Interviewer: The target is a Gp84-like domain-containing protein from an unclassified Fromanvirus, and the binder is a nanobody, with residues numbered straight along each chain.
Target sequence: MYQLTLTKHHDPDGTLVVTGDSITKLLEAMNEAADRHGYYTTWIEPRSHGNIFRLDDDTEPVGAWEVSKL
Starting nanobody: EVQLVESGGGLVQAGGSLRLSCAASGFTYSRRPIYWYRQAPGKEREWVAAILSKAYIEYADSVKGRFTISRDNSKNTVYLQMNSLKPEDTAVYYCNVVEIGRGGRQYDYWGQGTQVTVSS

Structure prediction before any mutation:
Amino acid sequence: MYQLTLTKHHDPDGTLVVTGDSITKLLEAMNEAADRHGYYTTWIEPRSHGNIFRLDDDTEPVGAWEVSKL
Amino acid sequence: EVQLVESGGGLVQAGGSLRLSCAASGFTYSRRPIYWYRQAPGKEREWVAAILSKAYIEYADSVKGRFTISRDNSKNTVYLQMNSLKPEDTAVYYCNVVEIGRGGRQYDYWGQGTQVTVSS
């Protein structure tokens, strides 16, 4: 069981938590939602966390994401 | 068809410099994160540097202050300037991009790599 956590850079109450059995499926869902809403994701080593940027204004990240094992 | 081609590797004495290039075709770098990795013999591939956005760049601690990543969008090319090279920087250097496809699937693209050898 894995947990994907998304946080907003300037809104600590804007945390979204999603759980699932597959890291791949959690990341696919995040990537699809990001693309649909005009965002893209990056990772920082290892590929278990990273940043979220706006596609139309990527001068700084607007949020972060992390996958952890439950 | 996405293709990445690294170049600029070679043999250099410790303390020397090299500039690596990663030229792309089949997509455009301008809004995509671009990563440099390296792999030494008998070791796992490790991350070195990244352009995560237009103005947001990250480096591994082992290369901070010595390596500089940059991008020339007119040539669709990313560079890694490596200064103050040490024997422990010896590795095959790879550039990497990830494309997000249908359903949010990640597709990794890697170049063939360029060998950097730093002699003591």
Every structure here, and every gain, loss or tie, is a computed estimate, not a measurement. Does binding survive Tyr35 to Phe in CDR1 and Gln106 to Leu in CDR3 intact?

Designer: No, it is predicted to weaken by a large margin, so the starting sequence remains the working design. There, Tyr35 packs on the target's Trp43 and its side chain hydrogen-bonds to that residue's backbone. Gln106 only grazes Asn31, Trp43 and Arg47. The variant gives no trustworthy model of its contacts. One likely factor is that Phe lacks the hydroxyl Tyr uses for its hydrogen bond, though the two edits can't be separated.

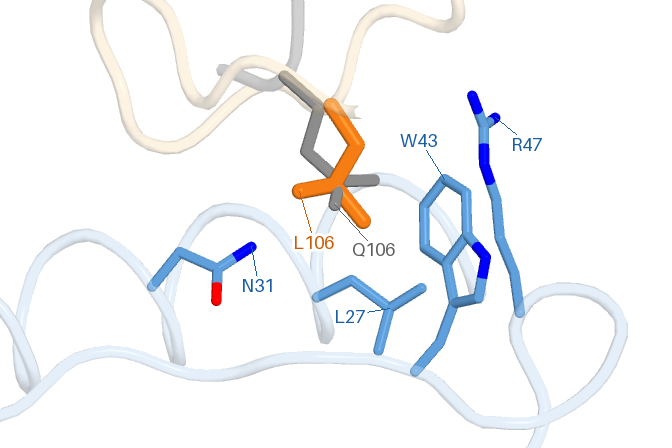
Close-up of the binder's Gln106 to Leu, old side chain gray and new one orange, with target residues Leu27, Asn31, Trp43 and Arg47 in blue. Throughout, dashed lines are the polar contacts of just the one model drawn; a bond that most other predictions lack is treated as absent in the text.

Interviewer: With respect to the target, does the variant with Gly104 to Arg and Asp108 to Ala, both in CDR3, bind more tightly than the working design?

Designer: No, predicted binding is much weaker, and neither edit is kept. In the working design, Gly104 makes a backbone hydrogen bond to the target's Asn31, and Asp108 forms a salt bridge with its Arg47. The new contacts can't be modelled reliably. Ala carries no charge, so it cannot replace that salt bridge, which probably contributes to the loss.

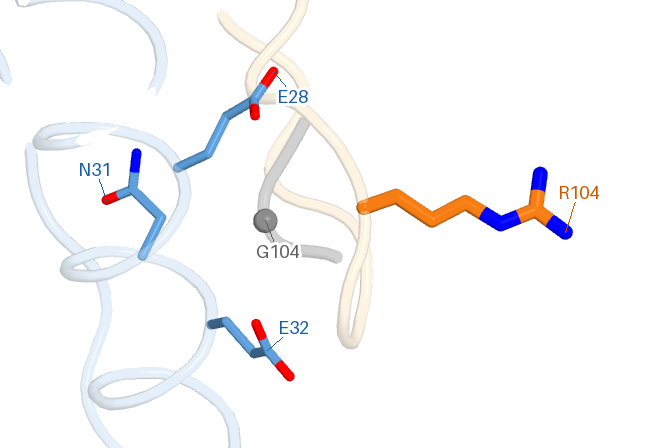
Close-up of the binder's Gly104 to Arg, with target residues Glu28, Asn31 and Glu32.

Interviewer: Any binding benefit from Val98 to Leu, Ile100 to Thr and Gly104 to Arg, all in CDR3?

Designer: None predicted. The set is a liability, and the working design stands. Val98 normally packs on the target's Trp43 and Ile100 on Asn31, while Gly104 contributes its backbone hydrogen bond to Asn31. The model doesn't settle where the replacements go. Arg is far bulkier than Gly, so crowding at 104 is a plausible cause, but not an isolated one.

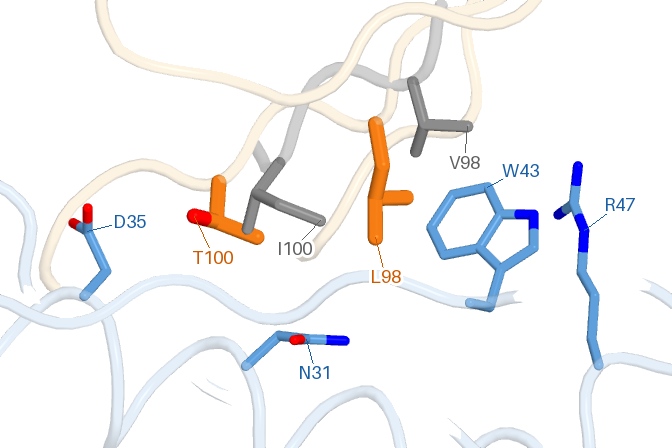
Close-up of the binder's Val98 to Leu and Ile100 to Thr, with target residues Asn31, Asp35, Trp43 and Arg47.

Interviewer: Does combining Tyr56 to Leu in CDR2 with Val98 to Ile and Asp108 to Tyr in CDR3 compromise binding relative to the working design?

Designer: Yes, the predictions show it badly compromised, and all three edits are dropped. Tyr56 packs on the target's Phe53 and Pro61, Val98 on Trp43, and Asp108 pairs with Arg47. No dependable picture of the new contacts emerges. Leu is not aromatic, so it may be a poorer partner for Phe53, but the other two edits could matter as much.

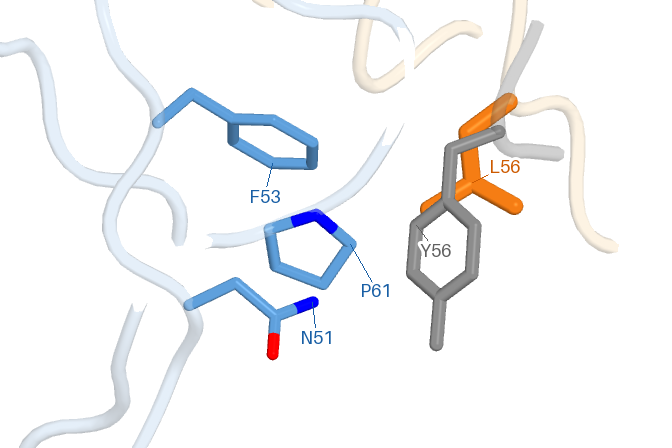
Close-up of the binder's Tyr56 to Leu, with target residues Asn51, Phe53 and Pro61.

Interviewer: Does binding survive Ser53 to Arg in CDR2 and Gly103 to Pro in CDR3 intact?

Designer: No, a large weakening is predicted, and the working design is unchanged. Ser53 packs on the target's Phe53 and Asp58, and its side chain hydrogen-bonds to the backbone of Asp58. Gly103 merely brushes Glu28 and Glu32. The variant's own contacts are too uncertain to read. Arg is much larger than Ser, so it may not fit where Ser does.

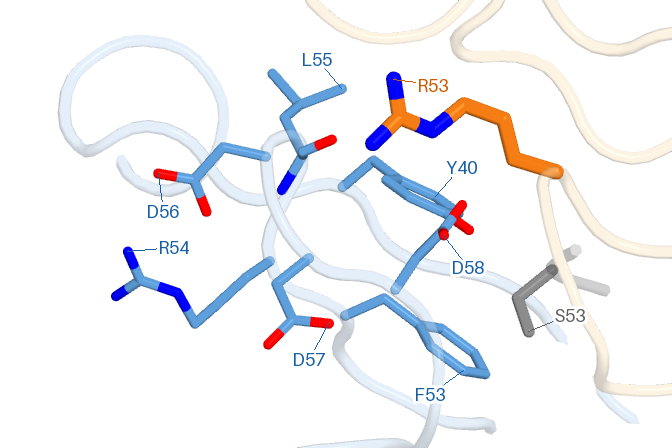
Close-up of the binder's Ser53 to Arg, with the variant laid onto the earlier design's pose and target residues Tyr40, Phe53, Arg54, Leu55, Asp56, Asp57 and Asp58.

Interviewer: With respect to the target, does the variant with Arg105 to Asn and Gln106 to Leu in CDR3 bind more tightly than the working design?

Designer: No, binding is predicted to be weaker, so neither edit is carried forward. Arg105 packs on the target's Glu28, and Gln106 has only its slight contacts with Asn31, Trp43 and Arg47. Nothing firm can be said about the replacements' contacts. Asn is shorter and uncharged, so it probably suits acidic Glu28 less well than Arg does.

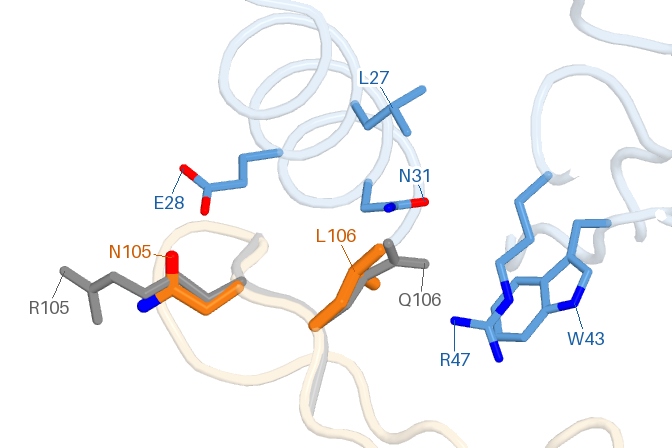
Close-up of the binder's Arg105 to Asn and Gln106 to Leu, with target residues Leu27, Glu28, Asn31, Trp43 and Arg47.

Interviewer: Any binding benefit from Leu52 to Pro and Tyr56 to Leu in CDR2, together with Asp108 to Gln in CDR3?

Designer: None; it is a serious liability by prediction, and the working design stays put. Leu52 makes a backbone hydrogen bond to the target's Tyr40 and packs on Thr42. Tyr56 covers Phe53 and Pro61, and Asp108 holds Arg47. The modelled variant offers no reliable contacts to compare. Gln is polar but neutral, so the salt bridge to Arg47 cannot form, a likely part of the loss.

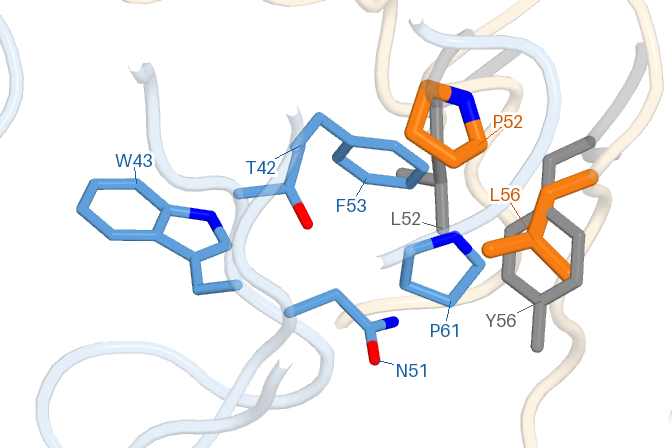
Close-up of the binder's Leu52 to Pro and Tyr56 to Leu, with target residues Thr42, Trp43, Asn51, Phe53 and Pro61.

Interviewer: Does Lys54 to Arg in CDR2, with Ile100 to Tyr and Asp108 to Tyr in CDR3, compromise binding relative to the working design?

Designer: Yes, predicted binding is worse, and the edits are not kept. This time the contacts are readable. Arg54 gains a salt bridge with the target's Asp58, which Lys54 only grazes. Tyr100 leaves Asn31, packs on Tyr40 and hydrogen-bonds to the backbone of Thr41. Tyr108 packs on Trp43 but loses the salt bridge with Arg47, and Pro33 no longer packs on Tyr40. Losing the acid at 108 may outweigh the gains.

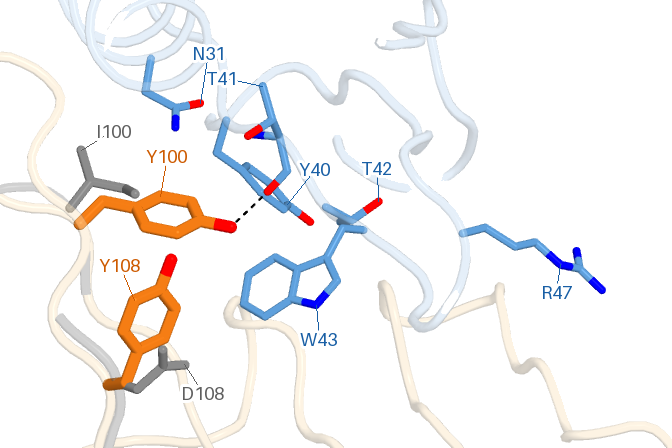
Close-up of the binder's Ile100 to Tyr and Asp108 to Tyr, with target residues Asn31, Tyr40, Thr41, Thr42, Trp43 and Arg47.

Interviewer: Does binding survive Tyr35 to Gly in CDR1, Ser53 to Lys in CDR2 and Gly104 to Gln in CDR3 intact?

Designer: No, it is predicted to weaken greatly, and the working design remains as it was. At stake are Tyr35's contacts with the target's Trp43, Ser53's with Phe53 and Asp58, and Gly104's backbone hydrogen bond to Asn31. The variant's interface can't be placed with confidence. Gly has no side chain with which to replace Tyr35's packing and hydrogen bond, which probably hurts.

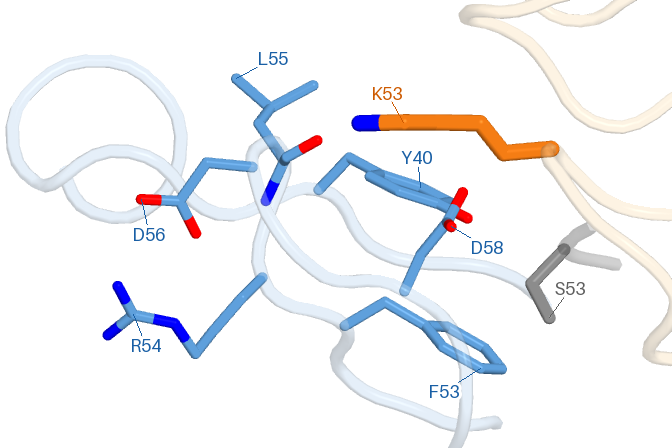
Close-up of the binder's Ser53 to Lys, with the variant laid onto the earlier design's pose and target residues Tyr40, Phe53, Arg54, Leu55, Asp56 and Asp58.

Interviewer: With respect to the target, does the variant with Ser53 to Gly in CDR2 and Gln106 to Pro in CDR3 bind more tightly than the working design?

Designer: Yes, it is predicted to bind more tightly, and both edits join the working design. Gly53 gives up Ser's packing and hydrogen bond, keeping only light contact with the target's Tyr40, Phe53 and Asp58. Pro106 just touches Asn31. Next door, Lys54 now packs on Asp58 and forms a backbone-to-backbone hydrogen bond with it. Perhaps the smaller Gly makes room for this, but the contacts don't fully explain the gain.

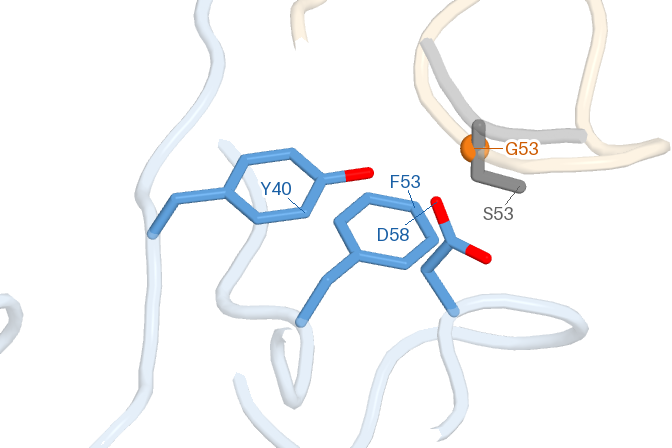
Close-up of the binder's Ser53 to Gly, with target residues Tyr40, Phe53 and Asp58.

Interviewer: Any binding benefit from Ala55 to Val in CDR2, with Val98 to Ile and Gly104 to Ser in CDR3?

Designer: None. The prediction is a large loss, so none of the three is adopted. Ala55 only skims the target's Asp58 and Thr59, whereas Val98 packs on Trp43 and Gly104 bonds through its backbone to Asn31. The model leaves the new contacts unresolved. Ile is larger than Val, so a tight fit against Trp43 may be disturbed, though the edits come as a group.

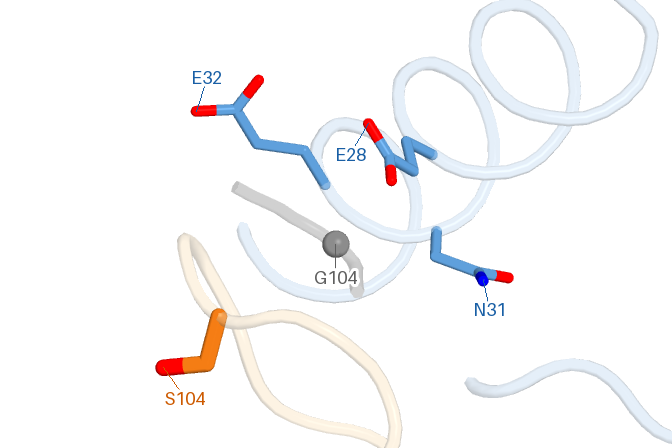
Close-up of the binder's Gly104 to Ser, with the variant laid onto the earlier design's pose and target residues Glu28, Asn31 and Glu32.

Interviewer: Does Arg31 to Ile in CDR1, with Lys54 to Arg in CDR2 and Asp108 to Glu in CDR3, compromise binding relative to the working design?

Designer: No, it is a predicted improvement, and all three edits are carried forward. Ile31 loses a faint contact with the target's Leu55. Arg54 keeps Lys54's packing and backbone hydrogen bond with Asp58. Glu108 retains the salt bridge with Arg47 and also packs on Trp43, while the binder's Tyr37 gains a hydrogen bond to Arg47. Glu keeps Asp's negative charge on a longer side chain, which may account for some of the gain.

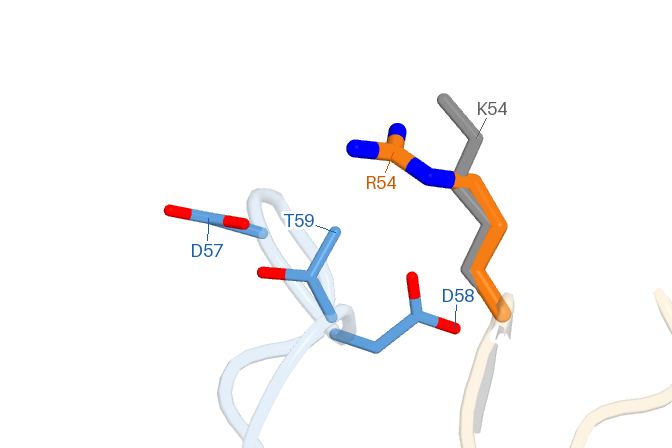
Close-up of the binder's Lys54 to Arg, with target residues Asp57, Asp58 and Thr59.

Interviewer: Does binding survive Ile31 to Arg in CDR1, Gly53 to Ser in CDR2 and Glu108 to Asp in CDR3 intact?

Designer: No, it is predicted to weaken, so Ile31, Gly53 and Glu108 stay. Arg31 lightly touches the target's Tyr40, Leu55 and Asp58. Ser53 recovers its packing on Phe53 and Asp58 and its hydrogen bond to the backbone of Asp58, and the binder's Glu58 packs on Ile44. Against that, Arg54 loses its backbone hydrogen bond with Asp58, and Asp108 keeps the Arg47 salt bridge but not the packing on Trp43. Asp's shorter side chain may be part of the reason.

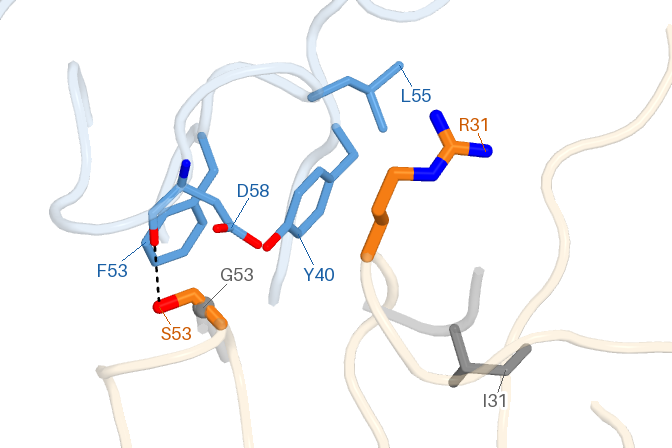
Close-up of the binder's Gly53 to Ser and Ile31 to Arg, with target residues Tyr40, Phe53, Leu55 and Asp58.

Interviewer: With respect to the target, does the variant with Pro33 to Ser in CDR1 and Gly104 to Asp in CDR3 bind more tightly than the working design?

Designer: No, predicted binding is weaker, and both edits are left out. Ser33 still packs on the target's Thr42 but loses Tyr40, perhaps because it is smaller and more polar than Pro. Asp104 swaps the backbone hydrogen bond to Asn31 for faint contacts with Glu28, Asn31 and Glu32. Leu52's backbone bond to Tyr40 and Glu108's packing on Trp43 also go. New contacts from Arg32 to the backbone of Thr41, Arg54 to Thr59 and Ile100 to Tyr40 don't make up for it.

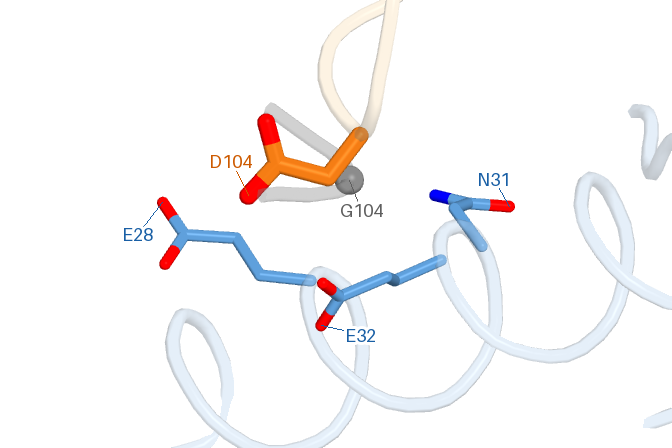
Close-up of the binder's Gly104 to Asp, with target residues Glu28, Asn31 and Glu32.

Interviewer: Any binding benefit from Ala55 to Val and Ile57 to Thr in CDR2, with Pro106 to Gln in CDR3?

Designer: Yes, a predicted benefit, and the working design takes on all three. Val55 now packs on the target's Thr59, while residue 57 has no steady contact before or after. Pro106 packs on Trp43; Gln106 instead hydrogen-bonds to both the side chain and backbone of Thr41, something Pro's side chain cannot do. That may help, even though hydrogen bonds from Tyr37 to Arg47 and Gly104 to Asn31 disappear, and Ile100 shifts from Asn31 to Tyr40.

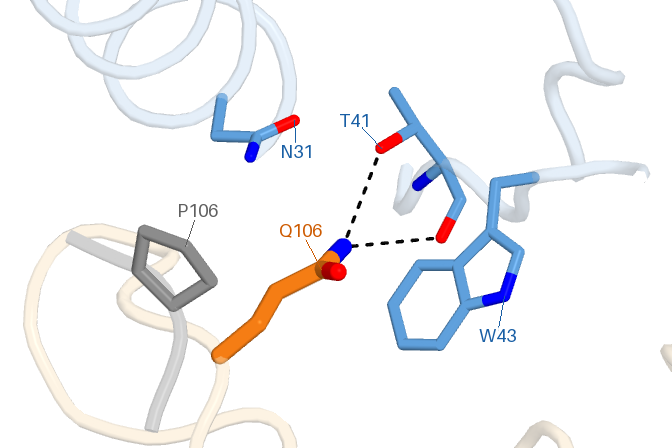
Close-up of the binder's Pro106 to Gln, with target residues Asn31, Thr41 and Trp43.

Interviewer: Does combining Pro33 to Ala and Tyr35 to His in CDR1 with Gly53 to Leu in CDR2 compromise binding relative to the working design?

Designer: Yes, severely, according to the predictions, and the edits are rejected. Ala33 loses Pro's packing on the target's Tyr40 and Thr42. His35 still packs on Trp43 but no longer hydrogen-bonds to its backbone. Leu53 gains a backbone hydrogen bond to Asp58, yet Arg32 loses its salt bridge with Asp58 and its packing on Leu55. Ala's smaller side chain probably explains the lost packing at 33, but not necessarily the whole drop.

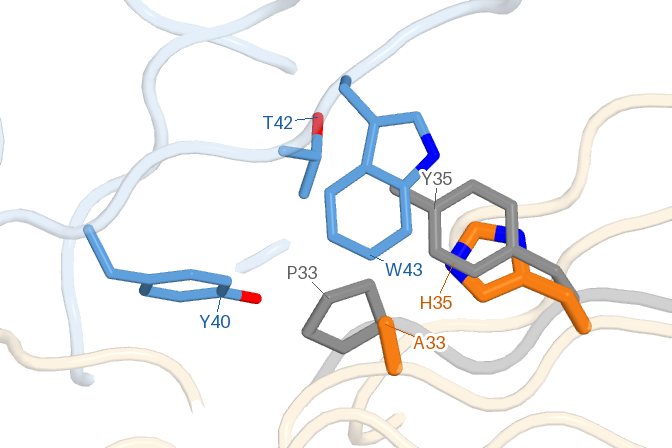
Close-up of the binder's Tyr35 to His and Pro33 to Ala, with target residues Tyr40, Thr42 and Trp43.

Interviewer: Which sequence is the overall best?

Designer: The working design that gained Val55, Thr57 and Gln106. It is predicted to bind far better than the start, from which it differs by Ile31, Gly53, Arg54, Val55, Thr57 and Glu108; Gln106 is back to its original identity.
Final nanobody: EVQLVESGGGLVQAGGSLRLSCAASGFTYSIRPIYWYRQAPGKEREWVAAILGRVYTEYADSVKGRFTISRDNSKNTVYLQMNSLKPEDTAVYYCNVVEIGRGGRQYEYWGQGTQVTVSS

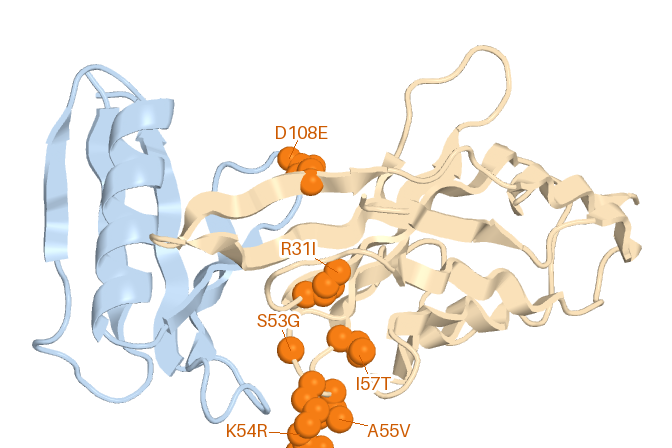
The whole final complex, target pale blue and binder pale orange, with side chains that differ from the start shown as orange spheres.

Interviewer: What does this target want from a binder?

Designer: The predictions favor an aromatic, hydrogen-bonding Tyr at 35 for the target's Trp43; Phe, Gly and His all appear in much weaker variants. They favor Pro at 33 against Tyr40 and Thr42, Tyr at 56 against Phe53 and Pro61, and Val at 98 against Trp43, where Leu and Ile both come with losses.

Position 108 wants an acid for Arg47. Glu looks better placed than Asp because it also packs on Trp43, while Ala, Gln and Tyr all occur in losing sets. Position 53 seems to want something very small: Gly comes with a gain, and Arg, Lys and Leu with large losses. Restoring Ser recovers contacts without recovering binding, so contact alone is a poor guide there.

Near Asp58, a salt bridge from Arg32 and a backbone hydrogen bond from Arg54 support the final design. Gln106 helps by reaching Thr41, though its value depends on its surroundings, since Pro also appears in an improved variant. At 104, keeping Gly is the cautious choice: every replacement comes with a loss, although the final design no longer shows its bond to Asn31.

What to avoid is bulk at 53, a missing acid at 108 and the loss of Tyr35's hydrogen bond. All of these edits are tested in groups, so each lesson is a lead rather than a proven single cause.